A nanobody against a bacterial OCP N-terminal domain-containing protein

The starting design is a nanobody that sets its three CDR loops and part of its framework against the helices and an adjoining loop of the target, a bacterial OCP N-terminal domain-containing protein. Nothing here has been assayed: the structures and all effects on binding are a model's predictions. Numbering is sequential along each chain, not an antibody scheme.

Target: MTYTQTSDPTIREHVQAWQKLDVDQQLALFWFIYKEMGGSITPAAPGASTVSPEIAEGLFNQVKELSHEQQLQVQRDLINKVDTQISREYGSLGDTTKLLFWYRLSQGMDNGTIIPVPSDYQLPSESKALFGRIQGLGFEQQITLFRDYVSPMGTGAKAGAEI

Starting nanobody: QVQLVESGGGLVQAGGSLRLSCAASGFIDDVFAIAWYRQAPGKEREWVAAIIIFMGSAKYADSVKGRFTISRDNAKNTVYLQMNSLKPEDTAVYYCYVLSRDKYWGQGTQVTVSA

Predicted structure:
Amino acid sequence: MTYTQTSDPTIREHVQAWQKLDVDQQLALFWFIYKEMGGSITPAAPGASTVSPEIAEGLFNQVKELSHEQQLQVQRDLINKVDTQISREYGSLGDTTKLLFWYRLSQGMDNGTIIPVPSDYQLPSESKALFGRIQGLGFEQQITLFRDYVSPMGTGAKAGAEI
Amino acid sequence: QVQLVESGGGLVQAGGSLRLSCAASGFIDDVFAIAWYRQAPGKEREWVAAIIIFMGSAKYADSVKGRFTISRDNAKNTVYLQMNSLKPEDTAVYYCYVLSRDKYWGQGTQVTVSA
């Protein structure tokens, strides 16, 4: 499976800065972005909520059945491209399905089905600065950034568009 | 090659309503956002509304929030923009936009709101 990467230097710079963070800081940053998005969206558009991609839900259900420690390790393994069965399944997904999978994970973190980020967690200075820069991006840049961050994760995906 | 075709524009009185449609001529793989943009004479193109596919949700520019609704009809492969309580400042060419692996723009449909 080939994944997409934008050539926009602003997006590339932000993705690279995110990827240079320690793996647990990368996960925490993703959670903080998810939480902020909840404050900026409106109720589901008609028709948008009538399709639930079964493939992303199937992979989420495999993770949900693991212990919280194993769930965290799955997330680290995806970022670090460790060759596991879940990492290979993830790597075969299209970019939008990868985004949906991470969104489902974040929803699970919100309700406790997936190992949550501690409620008193504070982003370190480097991560907080990057979070602020991401918040300043326009709509299209933010969505493209999320795609480009999640698309190279896992194993089996070809890195043809990666810098 | 896939084309996006907008329709439903026209002249309307302030306070009136219009419903714009955007139909795709073929299949677009791996869509993750569908949006409407608009461009008034002498101004830069601005974002109006979007459906974020992987979230199943919508986002709106502050200037249209509460007045405009974006929706999708999967059976017709069509996206709509319902525009209510229209104001003269809503006068613009409205463009449909699909963000996937590639970026697709429609040719635009004119909306004119008279005082």

CDR1 hydrogen-bonds to target D95 and T96. In CDR2, F54 and M55 lie against a hydrophobic patch that includes target M37, I41, L99, L100 and Y103, while binder A33, W47, A50 and I52 surround target F139. CDR3 meets target E140, I143 and R147. Each variant is made from, and compared with, the best design so far.

I53E, in CDR2, leaves predicted affinity about the same. The isoleucine only grazes target T96, whereas glutamate hydrogen-bonds to S49 and T50 in the target's loop. The new bonds may merely repay the cost of taking a charged group out of water, and the mutation is not kept.

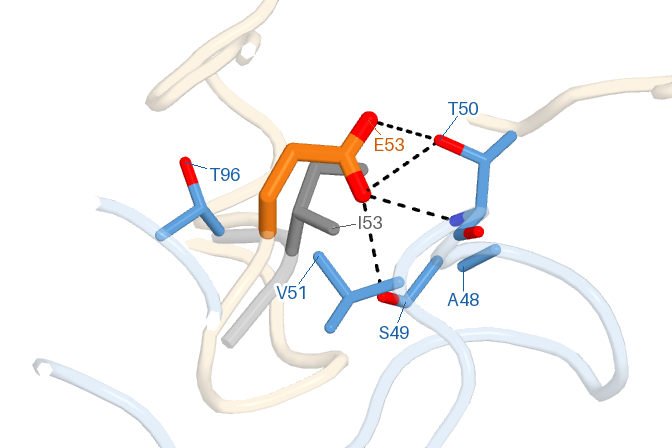
I53E near target S49, T50 and T96, with the old side chain gray, the new one orange and target residues blue. In every panel, a dashed line is a polar contact in that particular model; the description keeps to bonds found in a majority of the models.

D30H, in CDR1, underperforms in silico. The aspartate hydrogen-bonds to the backbone of target D95 and T96 and to the T96 side chain, despite the like charge of D95. With histidine the model cannot place the binder reliably. A compact acceptor probably suits the exposed backbone at this helix start better than a ring does.

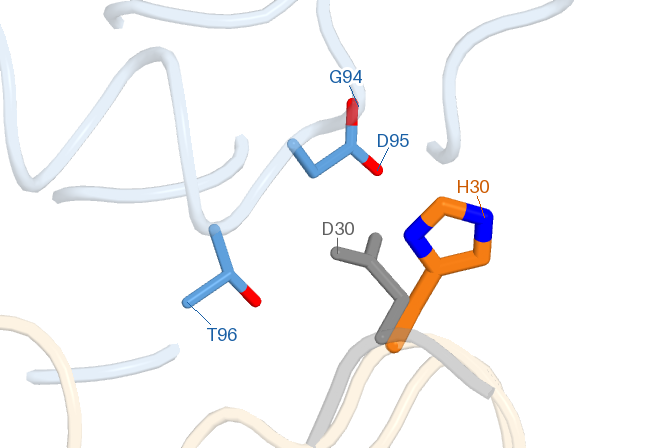
D30H laid onto the earlier design's pose, beside target G94, D95 and T96.

With V31N, also in CDR1, predicted affinity is essentially unchanged. Valine's backbone bond to target T96 is lost, and asparagine only brushes V51 and T96. Binder I52 picks up target I143 while S100 loses its bond to target R147, shifts that may cancel. Valine stays.

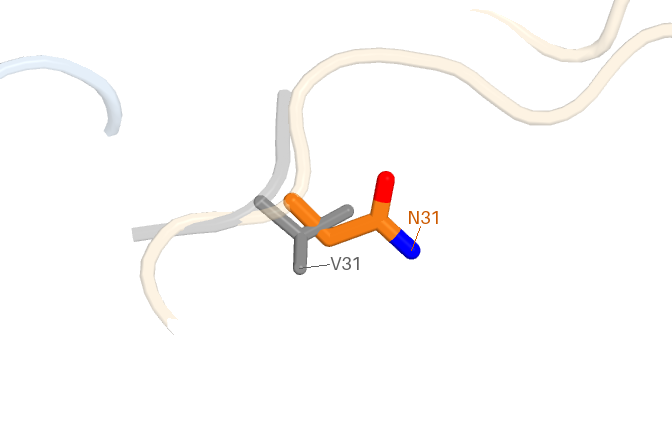
V31N, with no target residue close enough to draw.

L99H, in CDR3, is expected to reduce affinity. The binder's leucine rests on target I143, and histidine trades that for a hydrogen bond to T144. A polar bond seems a poor substitute for this hydrophobic contact.

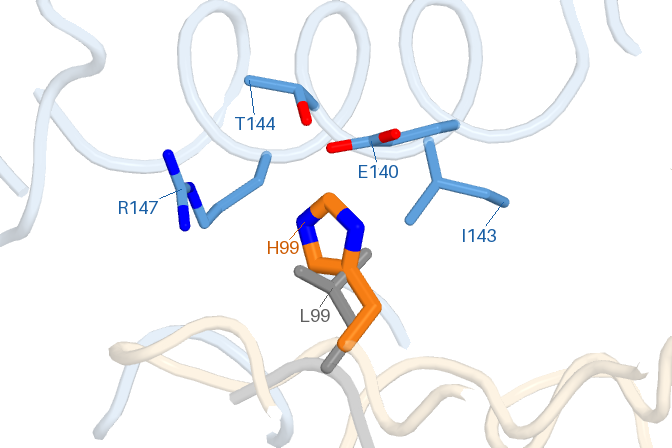
Binder L99H among target E140, I143, T144 and R147.

F54T, in CDR2, brings a large predicted loss. Phenylalanine packs against target L99, L100, Y103 and I143, and with threonine no dependable pose emerges. A small polar side chain presumably leaves this hydrophobic pocket unfilled.

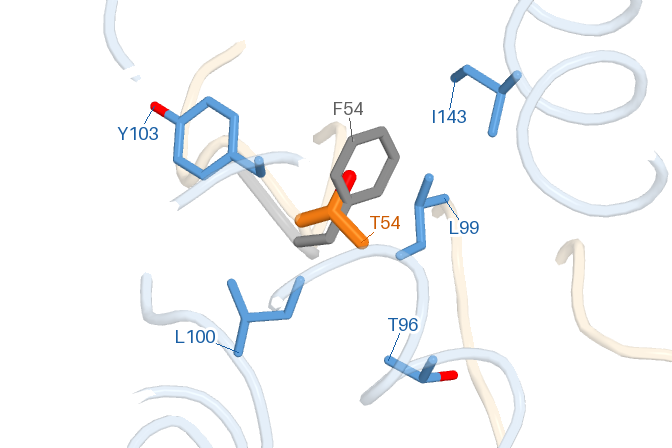
F54T with target T96, L99, L100, Y103 and I143.

Predicted affinity falls with L99T. The binder's threonine makes no lasting contact where leucine reaches target I143, and binder R101 leaves target T4. Together with histidine, this suggests that the position needs both length and nonpolar character.

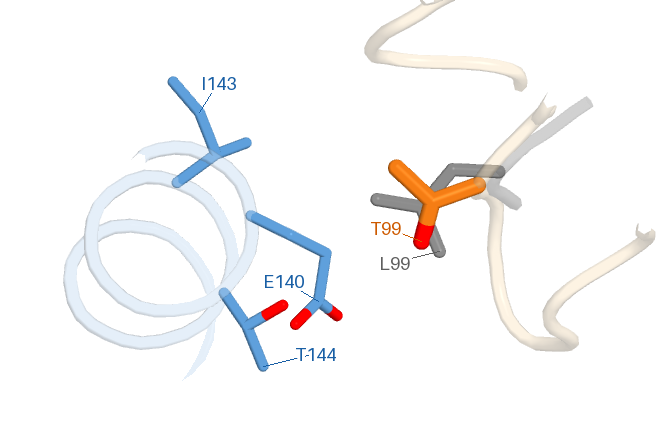
Binder L99T near target E140, I143 and T144.

I52L, in CDR2, underperforms in silico. Leucine keeps isoleucine's contact with target F139 and adds I143, while binder Y37 gains a hydrogen bond to target E140 and binder K59 meets F139. These added contacts do not explain the result.

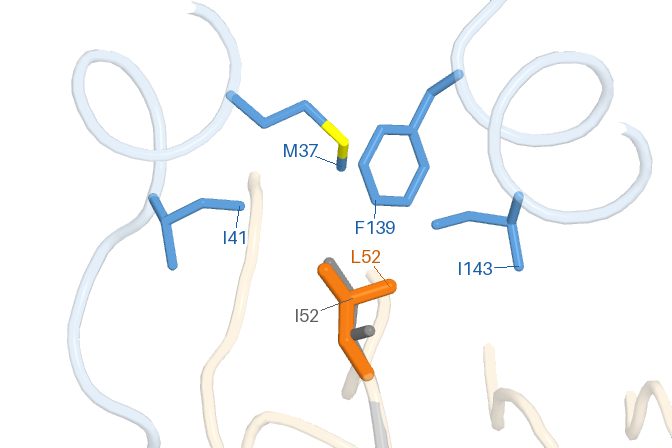
I52L among target M37, I41, F139 and I143.

V31T+F54D+M55V+S57V is expected to reduce affinity sharply. The model finds no trustworthy pose, so the new contacts are unknown. The mutations replace both the F54 ring and M55, which lies on target M37, I41 and Y103. Putting a charge in the hydrophobic pocket is a likely culprit, given F54T, but the four effects cannot be separated.

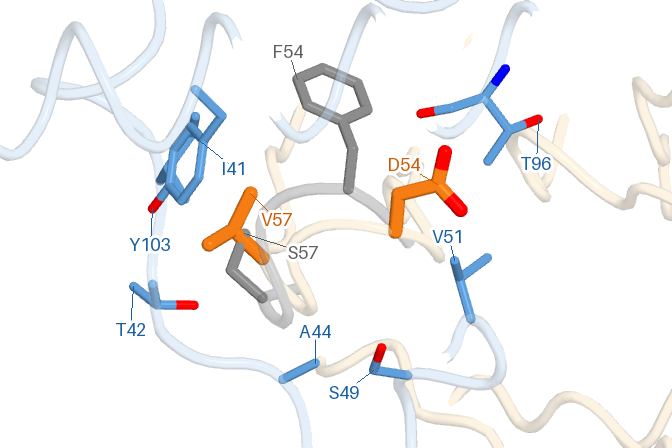
F54D and S57V, with target residues including I41, T42, T96 and Y103.

S57G, in CDR2, gives a predicted gain and becomes the best design so far. Serine and glycine both just skim target I41, T42 and A48, so the differences lie mostly elsewhere: binder I52 reaches target I143, K59 settles on target I41, and R101 moves from target T4 to I163. Glycine's backbone freedom may let CDR2 seat more comfortably.

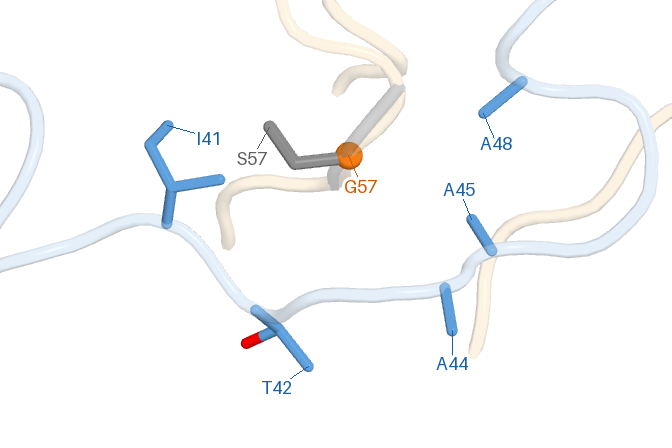
S57G beside target I41, T42, A44, A45 and A48.

Predicted affinity rises with F54W, which joins S57G in the best design so far. In the S57G design, phenylalanine touches target L99, L100 and I143. Tryptophan keeps the leucines and exchanges I143 for Y103 and F146. Binder F32 now covers target I143 and T144, although binder A33 loses target F139 and I52 loses I143. The larger ring appears to fill the pocket more completely.

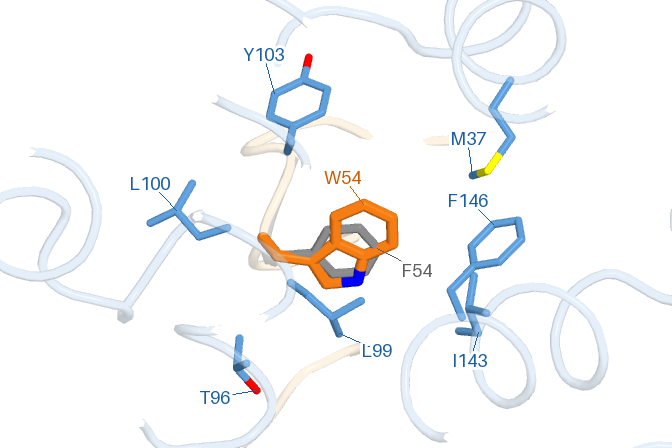
F54W among target L99, L100, Y103, I143 and F146.

S100Y, in CDR3, causes a steep predicted loss. Both residues bond to target R147 through their backbone, and the only contact lost is between binder F32 and target T144. That hardly explains so large a drop, though the bulky ring may disturb the binder's own loops.

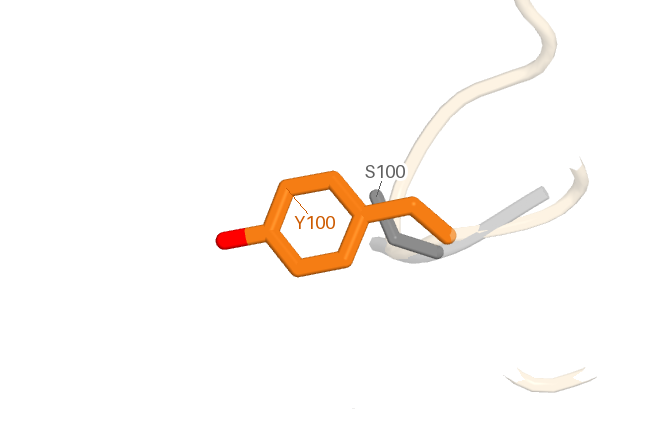
S100Y, with no target residue near enough to be shown.

I52V+G56H+L99V+D102P underperforms badly in silico. Binder V52 still meets target F139, and H56 keeps glycine's backbone bond to target A44 while adding contacts with S49 and L100. But binder V99 no longer reaches target I143, P102 has no stable contact, and binder S100 loses its bond to target R147. Shortening residue 99 echoes L99T, though any of the four could contribute.

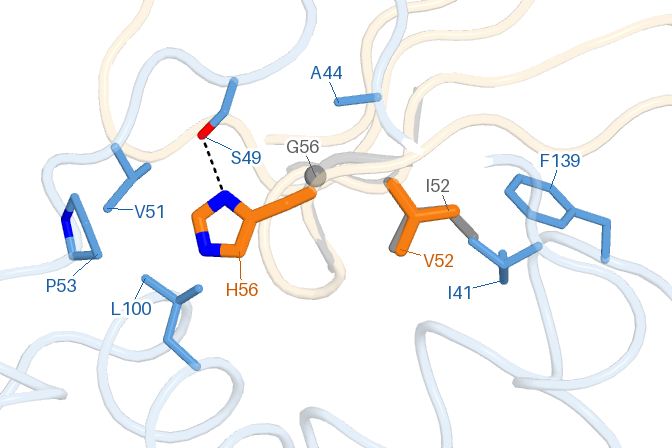
G56H and I52V, with target residues including I41, A44, S49, L100 and F139.

With I52M+M55V+G56I+Y97L, predicted affinity falls steeply. The binder shifts on the target. Its M52 retains target F139, but V55 gives up methionine's packing on M37, I41 and Y103, I56 lacks the backbone bond to A44, and L97 loses tyrosine's hold on E140. Binder D30 also loses its bonds to the target backbone. Several supports go at once, so no single mutation can be blamed.

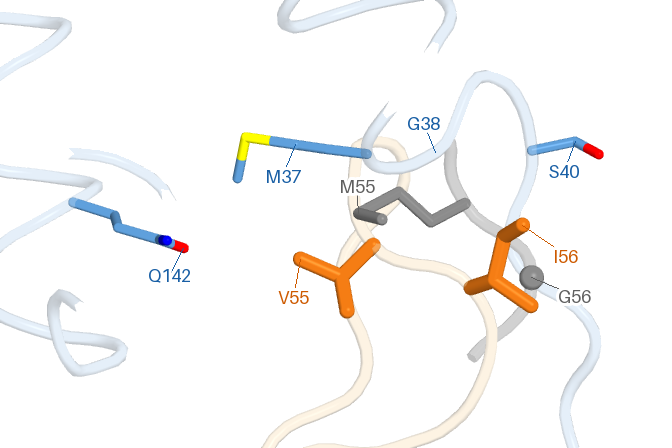
G56I and M55V near target M37, G38, S40 and Q142, with the old binder laid onto the new pose.

A50L+I53V+S100G+D102V performs about level in silico and is not carried forward. Binder L50 adds target I143 to F139, and V102 packs against target I163. Meanwhile V53 keeps only target T96, G100 loses the bond to target R147, and binder W54 trades target F146 for I143. The gains and losses seem to balance.

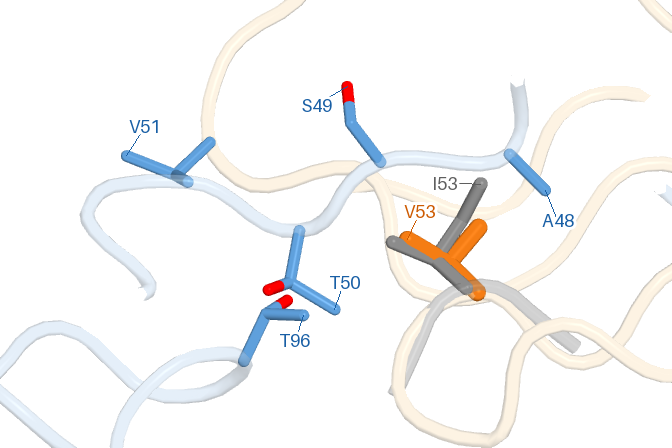
I53V beside target A48, S49, T50, V51 and T96.

F32Q+I53V+S100N+K103S outperforms the best design so far in silico and replaces it. Binder F32 packs broadly across target T96, L99, I143, T144 and R147, whereas glutamine hydrogen-bonds to T96 and R147, plausibly a good match for this polar rim. V53 and N100 preserve the backbone bonds to target S49 and R147, and binder S103 gives up only glancing contacts. Binder A33 and I52 regain target F139 and I143, respectively, while Y97 loses its hydrogen bond to target E140. The predicted gain belongs to the set, since none of these mutations is tried alone.

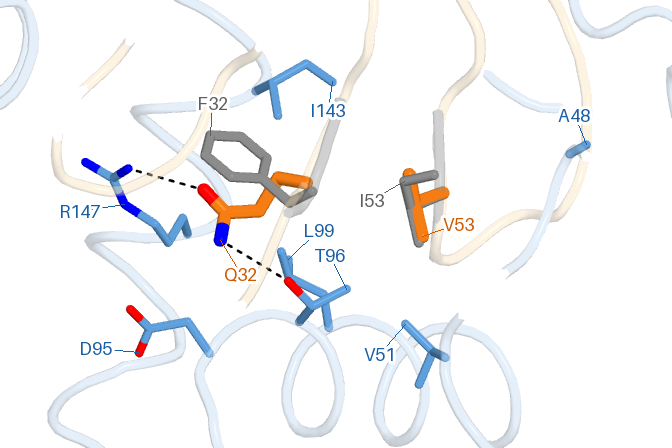
F32Q and I53V, with target residues including V51, D95, T96, L99 and R147.

The best design overall is therefore F32Q+I53V+F54W+S57G+S100N+K103S. It outperforms the start by a wide margin in silico, and its interface is modelled with confidence.

Final nanobody: QVQLVESGGGLVQAGGSLRLSCAASGFIDDVQAIAWYRQAPGKEREWVAAIIVWMGGAKYADSVKGRFTISRDNAKNTVYLQMNSLKPEDTAVYYCYVLNRDSYWGQGTQVTVSA

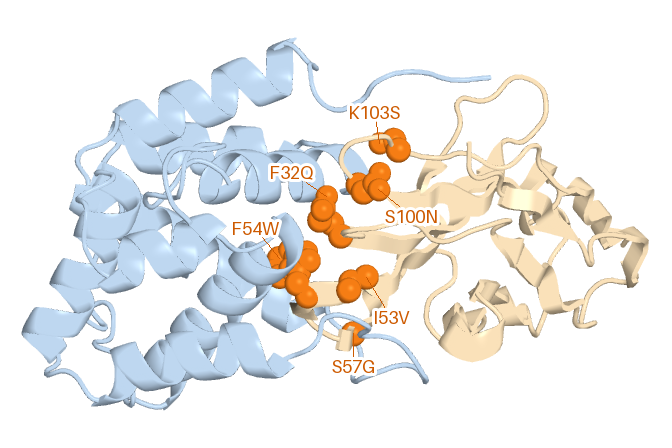
The final complex, with the target pale blue, the binder pale orange and side chains that differ from the start as orange spheres.

For this target, the predictions favor a hydrophobic center with a hydrogen-bonded rim. Binder position 54 wants a large aromatic, with tryptophan the best of those tried, against target L99, L100, Y103 and F146. Leucine is preferred at binder 99, against target I143, and isoleucine at 52, against target F139. Methionine at 55 covers target M37, I41 and Y103, though it is never changed in isolation. Around the rim, the predictions favor aspartate at binder 30 for the target's D95 and T96 backbone, glycine at 57 and, as part of a combination, glutamine at 32 facing target T96 and R147. Binder positions 31 and 53 look more tolerant. The predictions argue against small or polar residues at binder 54 and 99, histidine at 30 and tyrosine at 100, and against assuming that an extra contact means higher affinity.